Q: The target is an HTH tetR-type domain-containing protein from the Terrabacteria group, possibly a single domain of it.

Target sequence: MVRAKITDIERESSAEKVEQILQGAMQEFLAHGFAGTSMDRVAATAGVSKATVYSHFTDKEGLFKALIERLARKKFHSIFGNEPLEGEPSQVLRQVGSKALEQMREDQEHCAFMRVLIGESARFPELAKVCVRAMMKPVFETMSKYLASHPELKIADPEAVARIIVGSLVHFHITQDVLHGKDIISMEGDRILDTMIDLIMKSAR

Starting nanobody sequence: QVQLQESGGGLVQAGGSLRLSCAASGSTVSKHTMTWYRQAPGKQREWVATMFRTGSTYYASSVEGRFTLSRDNAKNTVYLQMNSLKPEDTAVYYCNLMKGVDNYWGQGTQVTVSS

Predicted starting complex, target first:
């Protein structure tokens, strides 16, 4: 056996291996759902050894928790950036909403992931709860905090308004993109976004 | 291709009025959020007023009651009527059009209010 030198060359950054594994896990999840995915198949699809997968992830649930958390962080940063939301509400809501709609429309992997996750949520409720905690909760908290910091909006329940904002945009995305409805009930994203912001701003009167 | 041209700025006495125009080409003003900003020397650009595609208008507290947005769809133009002008309103005024994530800006028009 050729030992230390070849082993050292073949040892890649731990971060690179984690990324390979998570990409393989995504492919397996999209193809087979949670039940049909195994750590062995993830290793094969990722092009890494089984030992490498187990060295980073104890079990399938831990692997998928990490996958969901990575997707959530990436999406969150692409929409909100790394800094607290600042600025006039009509402008900030318009900018954030436009980024959210663009990211949801353009991200085919996100669409596919959400279809499988929702479809399996009754069978695997703990996996679905990871998605709520990692993807949805930080968005609601960020939006609620922003709305609460603007008392001129006269919003009695910032958390509920944040849920309405996010819910309206997500449902628009589901209808147009996930359910292929844009050819049936066509609407430009700017139209629903501007109308929603207008309703929020008028409530401050 | 979207181009915005502001006009109507100038020198005016305190208490006077001006009407700014923002003429658009390459996009339709009634289909987008139209916003006026202003920037005084040495200050950051500040929001003045917004008209959503619905026609609803919103104003900064410093100008509310004195400034009025309107639009003429046939001329593809948004107007900012500025009444009861104060020296503090002295700035370069910029028109903005939002199309999705993209922002389009005019070159600006100078408003100078003398006391």
């Amino acid at each position: 056996m050729v030992r230390a030198k070849i082993t050292d060359i073949e040892r890649e950054s731990s971060a690179e291996k984690v990324e390979q594994i998570l990409q393989g896990a995504m492919q397996e999840f999209l193809a087979h759902g949670f039940a049909g995915t195994s750590m062995d198949r993830v290793a094969a699809t990722a092009g890494v050894s089984k030992a490498t997968v187990y060295s980073h992830f104890t079990d399938k649930e831990g692997l998928f928790k990490a996958l969901i958390e990575r997707l959530a962080r990436k999406k969150f940063h692409s929409i909100f950036g790394n800094e607290p939301l600042e600025g006039e509400p009509s402008q900030v809501l318009r900018q954030v909403g436009s980024k959210a709609l663009e990211q949801m429309r353009e991200d085919q992997e996100h669409c596919a992931f959400m279809r499988v996750l929702i479809g399996e949520s009754a069978r695997f409720p703990e996996l679905a709860k990871v998605c709520v905690r990692a993807m949805m909760k930080p968005v609601f908290e960020t939006m609620s905090k922003y709305l609460a910091s603007h008392p001129e909006l006269k919003i009695a329940d910032p958390e509920a308004v944040a849920r309405i904002i996010v819910g309206s945009l997500v449902h628009f995305h589901i209808t147009q993109d996930v359910l292929h409805g844009k050819d049936i009930i066509s609407m430009e994203g700017d139209r629903i976004l501007d109308t929603m912001i207008d309703l929020i701003m008028k409530s401050a009167r | 291709q979207v181009q915005l041209q502001e006009s109507g700025g100038g020198l005016v006495q305190a208490g006077g009025s001006l009407r700014l125009s923002c003429a658009a080409s390459g996009s339709t003003v009634s289909k987008h959020t139209m916003t006026w900003y202003r920037q005084a020397p040495g200050k950051q650009r500040e929001w003045v007023a917004t008209m959503f595609r619905t026609g609803s208008t919103y104003y900064a507290s410093s100008v509310e009651g004195r400034f009025t947005l309107s639009r003429d769809n046939a001329k593809n133009t948004v107007y900012l009527q500025m009444n009861s002008l104060k020296p503090e309103d002295t700035a370069v005024y910029y028109c903005n059009l939002m199309k999705g994530v993209d922002n389009y800006w005019g070159q600006g028009t100078q408003v100078t209010v003398s006391s």

A: All structures and binding effects discussed here are computed predictions rather than laboratory measurements.

Q: Numbering sequentially along each chain, the binder's Tyr58 in CDR2 hydrogen-bonds to the target's Asp198 and rests against Met201 and Lys202. Is the Y58G variant worth synthesizing for tighter predicted binding?

A: No, it is predicted to bind far worse, and no reliable pose emerges. Glycine gives up both the ring and its hydroxyl, probably leaving that patch of target helix uncovered.

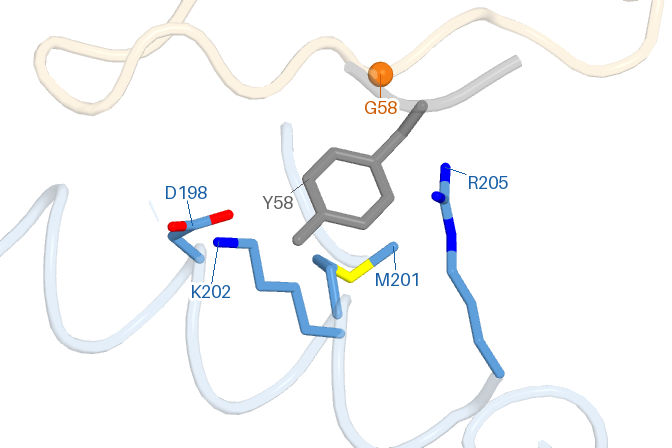
Y58G near target Asp198, Met201, Lys202 and Arg205, with the old side chain gray, the new one orange and target residues blue. Only one of the repeated predictions is pictured each time, with dashes for its possible hydrogen bonds; the text follows the consensus of the predictions, so the two can differ.

Q: The binder's Ser56, also in CDR2, hydrogen-bonds to target Asp198 and Lys202. What happens to binding with S56T?

A: It is expected to drop sharply, and the complex cannot be modelled with confidence. Threonine keeps the hydroxyl, so its extra methyl may crowd the site or turn that hydroxyl away from its partners.

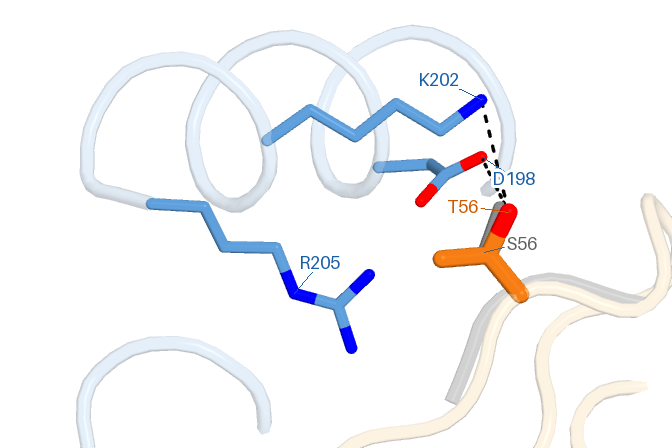
S56T beside target Asp198, Lys202 and Arg205.

Q: Phe52 in the binder's CDR2 lies against target Ser90, Ile197 and Asp198. Is binding preserved, improved or reduced following F52I?

A: Greatly reduced, in the prediction, with no dependable placement. Isoleucine is still hydrophobic, but its shorter, branched shape probably cannot cover the same surface as a flat ring.

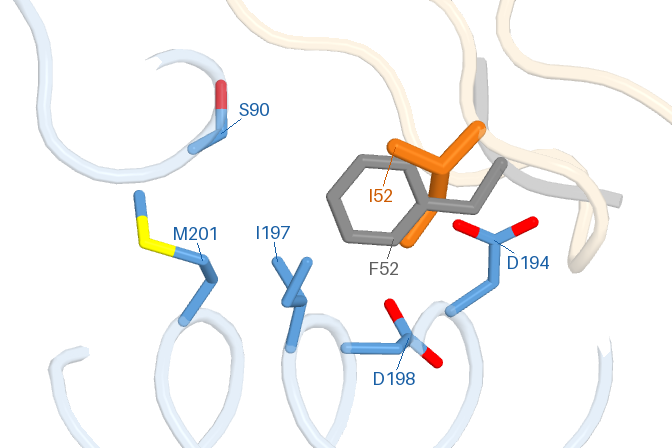
F52I among target Ser90, Asp194, Ile197, Asp198 and Met201.

Q: Is F52V, replacing the same ring, an improvement or a regression over the working design?

A: A large predicted regression, again without a trustworthy pose. Valine is smaller still, which supports the idea that hydrophobicity alone is not enough here.

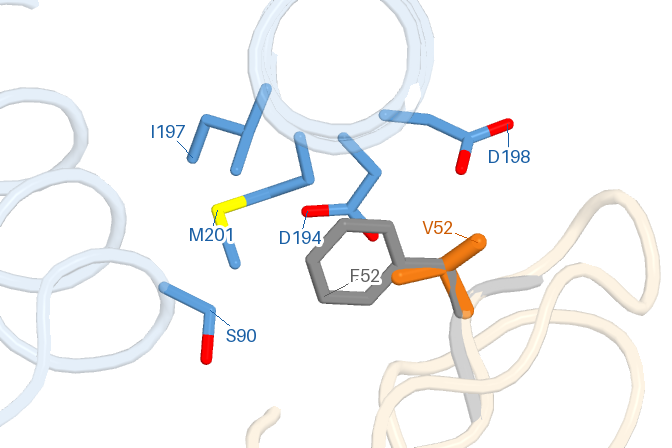
F52V laid onto the earlier design's pose, with target Ser90, Asp194, Ile197, Asp198 and Met201.

Q: The binder's Thr35 in CDR1 only grazes target Gln91, while Thr57 in CDR2 makes a backbone hydrogen bond to target Arg205. Is a variant with T35Q and T57D worth making?

A: Probably not; predicted binding is about the same, so neither edit is kept. Gln35 still just brushes Gln91, and Asp57 hardly reaches Arg205, forming no salt bridge. The binder's Phe52 trades contact with Asp198 for Asp194, and its Gly100 loses a backbone bond to target Ser98. The edits may each matter little or may offset one another.

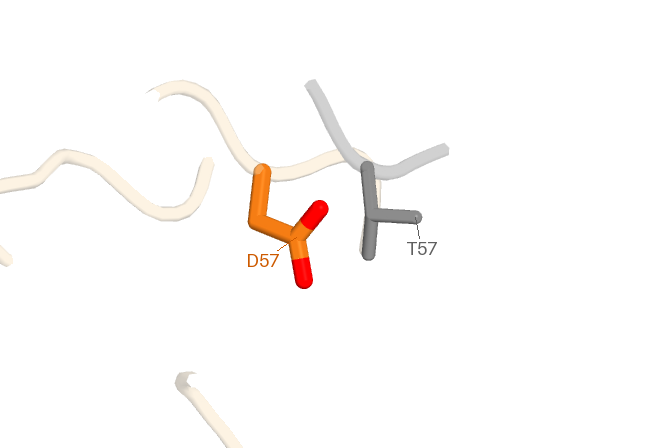
T57D, with no target residue close enough to be drawn.

Q: Thr54 in the binder's CDR2 hydrogen-bonds to target Asp198. What does T54S do to binding?

A: Predicted binding goes up, and Ser54 enters the working design. The bond to Asp198 remains, while the binder's Phe52 loses contact with target Ser90, and its Arg53 with target Asp194. The contacts do not explain the gain, though shedding a methyl may let the hydroxyl settle more easily.

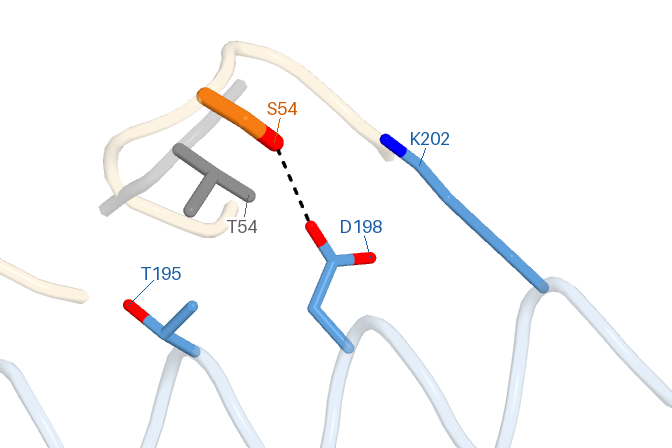
T54S near target Thr195, Asp198 and Lys202.

Q: With the binder's Ser54 bonded to target Asp198, is binding preserved, improved or reduced by S54M?

A: The prediction has it much reduced, with no convincing pose. Methionine cannot donate a hydrogen bond to the carboxylate and is probably too long for the space.

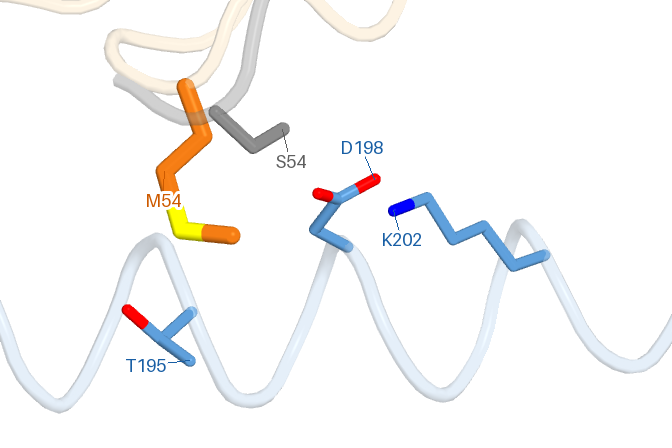
S54M near target Thr195, Asp198 and Lys202.

Q: The binder's Phe52 now contacts target Asp194, Ile197 and Asp198, and Gly100 in CDR3 bonds through its backbone to target Asp190. Are F52M and G100S together an improvement or a regression?

A: A predicted regression, and the binder's placement is uncertain. Methionine lacks the flat ring, and serine may hinder the close backbone approach that glycine allows. Either edit could be responsible.

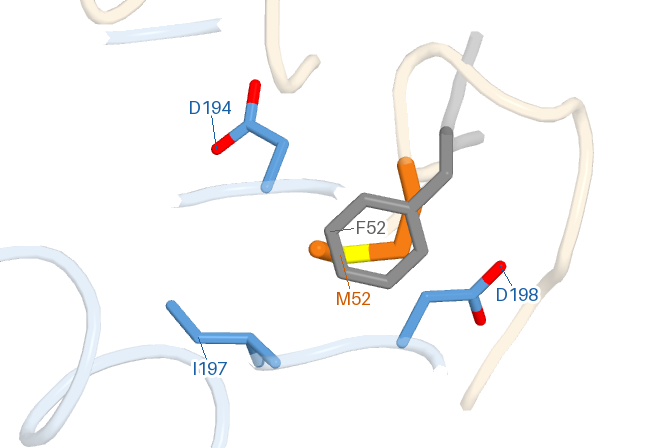
F52M with target Asp194, Ile197 and Asp198.

Q: Met98 in the binder's CDR3 sits against target Arg94 and Ser98. Is M98E worth synthesizing?

A: No, it is expected to bind far worse, and no reliable complex appears. Although Arg94 is positive, the target's Asp190 and Asp194 are also nearby, so glutamate may swap useful packing for a partly buried charge among other acids.

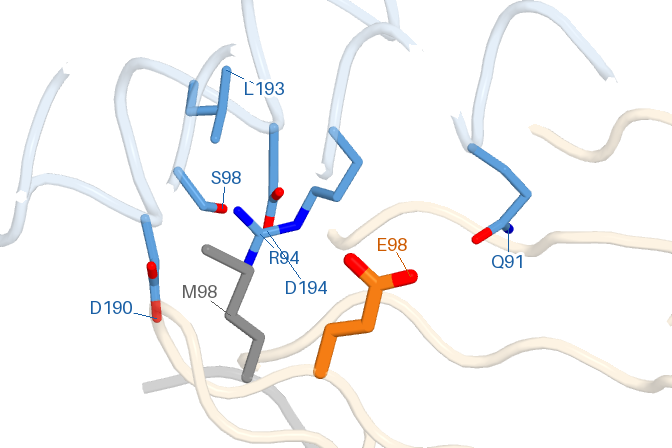
M98E with target Gln91, Arg94, Ser98, Asp190, Leu193 and Asp194.

Q: The binder's Tyr58 bonds to target Asp198 and now lies against Met201 and Arg205, while Asp102 in CDR3 has no lasting target contact. What happens with Y58W plus D102N?

A: Modelled binding rises, and both edits are carried forward. Trp58 hydrogen-bonds to target Glu88 instead of Asp198 and spreads across Met201, Ala204 and Arg205. Asn102 makes no persistent contact either. The broader ring is a plausible cause, but removing a negative charge could also help, and no variant separates the two.

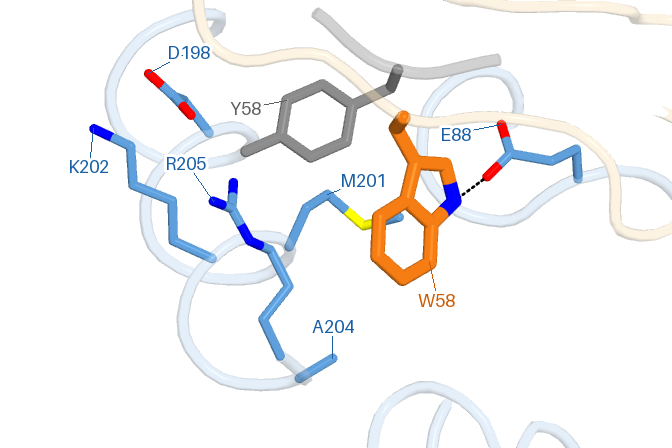
Y58W with target Glu88, Asp198, Met201, Lys202, Ala204 and Arg205.

Q: Val101 in the binder's CDR3 nestles against target Ser98, Lys99 and Glu102. Is binding preserved, improved or reduced after V101Q?

A: Sharply reduced, by prediction, with no credible pose. Those target residues are polar, but valine probably rests on their carbon portions, which a longer, flexible, polar glutamine would fit less well.

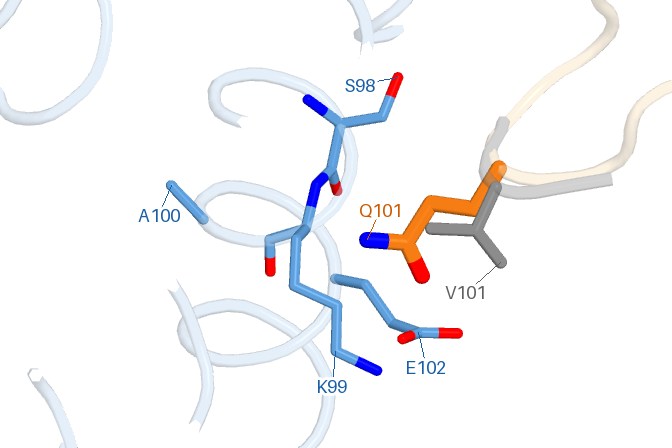
V101Q laid onto the earlier design's pose, with target Ser98, Lys99, Ala100 and Glu102.

Q: The binder's Ser54 bonds to target Asp198, and its Gly100 backbone now bonds to target Arg94, Ser98 and Asp190. Is S54H with G100R an improvement or a regression?

A: A large computed regression, with the binding mode unresolved. Both edits add bulk where a small residue sits close to the target, and arginine may also be repelled by Arg94. Their separate effects are unknown.

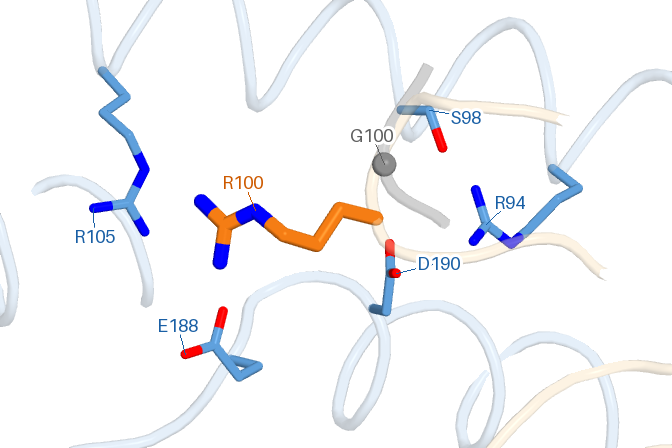
G100R laid onto the earlier design's pose, with target Arg94, Ser98, Arg105, Glu188 and Asp190.

Q: The binder's Thr35 still makes only glancing contact with target Gln91. Is T35Y worth making?

A: Yes, it is predicted to bind better, and it joins the working design. Tyr35 lies against Ser90 and Gln91 and hydrogen-bonds to the backbone of Ser90. The binder's Trp47 gains a bond to target Glu88, and its Thr50 now touches and bonds to Ser90, while its Tyr37 and Trp47 let go of Gln91. The ring probably fills a gap that threonine leaves open.

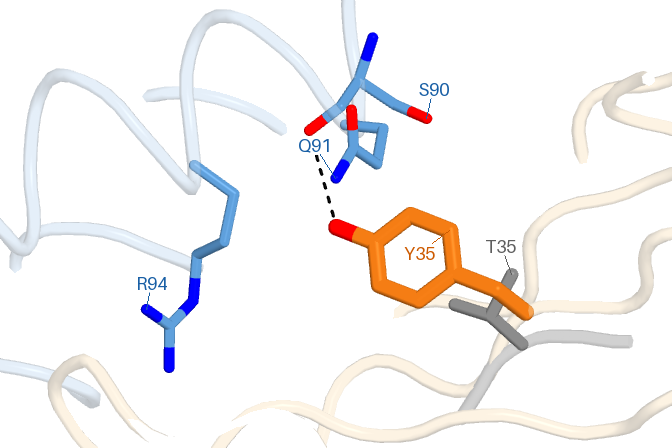
T35Y with target Ser90, Gln91 and Arg94.

Q: Thr33 in the binder's CDR1 scarcely contacts target Asp194, and Trp58 covers target Met201, Ala204 and Arg205. What happens to binding with T33Y and W58Y?

A: It is expected to fall steeply, and no pose is dependable. Tyrosine at 58 gives a confident enough picture in earlier designs, so crowding by Tyr33 is a reasonable suspect, but the loss of tryptophan's broader surface may contribute too.

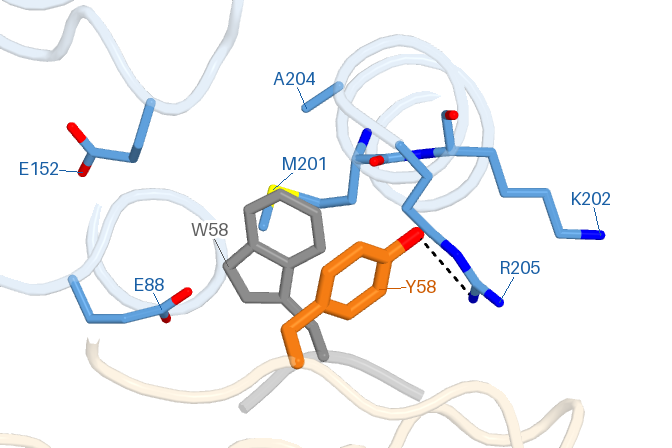
W58Y with target Glu88, Glu152, Met201, Lys202, Ala204 and Arg205.

Q: The binder's Ser56 now hydrogen-bonds only to target Lys202. Does S56Y preserve, improve or reduce binding?

A: It is predicted to reduce it greatly. Tyr56 leans on Lys202 and Arg205 but lacks the hydrogen bond. The binder's Tyr35 and Tyr37 pick up bonds around target Ser90 and Gln91, yet its Trp47 loses the bond to Glu88 and its Thr50 leaves Ser90. The bulky ring seems to shift the binder, and together with S56T this suggests little room at 56.

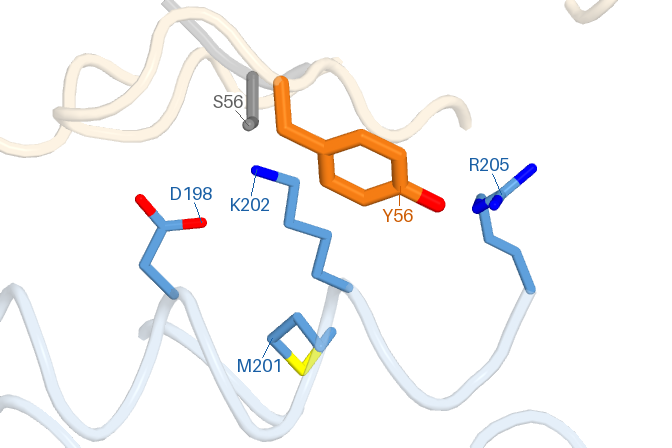
S56Y with target Asp198, Met201, Lys202 and Arg205.

Q: The binder's Tyr35 contacts target Ser90 and Gln91 and bonds to the Ser90 backbone. Is Y35S an improvement or a regression?

A: A large regression in the model. Ser35 only skims Gln91. The binder's Tyr37 regains its bond to Gln91, but the links from Trp47 to Glu88 and from Thr50 to Ser90 disappear. A hydroxyl alone seems insufficient without the ring to give it reach and fill the space.

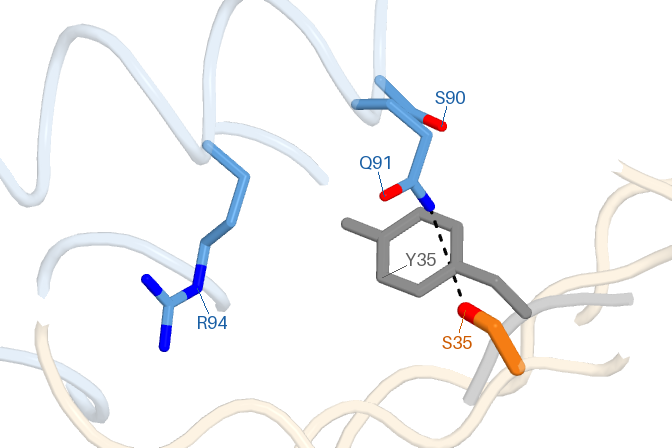
Y35S with target Ser90, Gln91 and Arg94.

Q: Which design comes out best overall?

A: The one carrying T35Y, T54S, Y58W and D102N. It is predicted to bind far better than the starting nanobody, with a confidently modelled interface.

Final sequence: QVQLQESGGGLVQAGGSLRLSCAASGSTVSKHTMYWYRQAPGKQREWVATMFRSGSTWYASSVEGRFTLSRDNAKNTVYLQMNSLKPEDTAVYYCNLMKGVNNYWGQGTQVTVSS

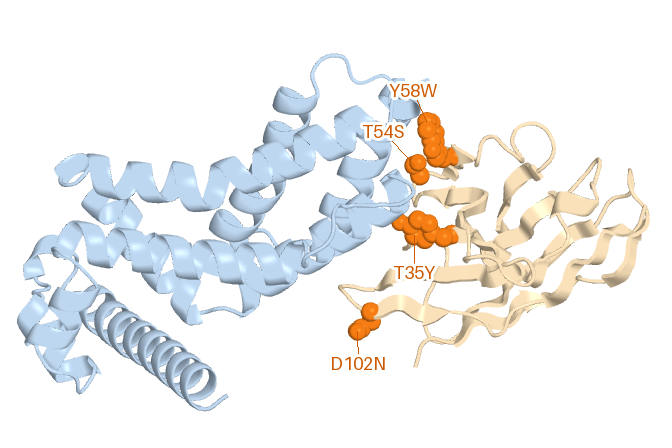
The whole final complex, with the target pale blue, the binder pale orange and side chains that differ from the start as orange spheres.

Q: What does this target want from a binder?

A: The predictions favor aromatic rings at three binder positions: Tyr35 against target Ser90 and Gln91, Phe52 against Ser90, Ile197, Asp198 and Met201, and a large ring at 58 over Met201, Ala204 and Arg205. Tryptophan is the best-supported choice at 58, though its gain comes paired with D102N. The binder's Trp47 and Thr50 add hydrogen bonds to target Glu88 and Ser90.

They also favor small serines at binder positions 54 and 56, bonding to target Asp198 and Lys202. In CDR3, they support keeping Met98 against target Arg94 and Val101 against Ser98, Lys99 and Glu102. Gly100, whose backbone bonds to target Arg94, Ser98 and Asp190, also looks worth keeping, although it is only ever changed alongside another edit.

The predictions argue against shrinking the three rings, enlarging the two serines, or putting glutamate at 98 or glutamine at 101. Although this target surface is rich in charge, close fit appears to matter more than adding a charged or polar side chain.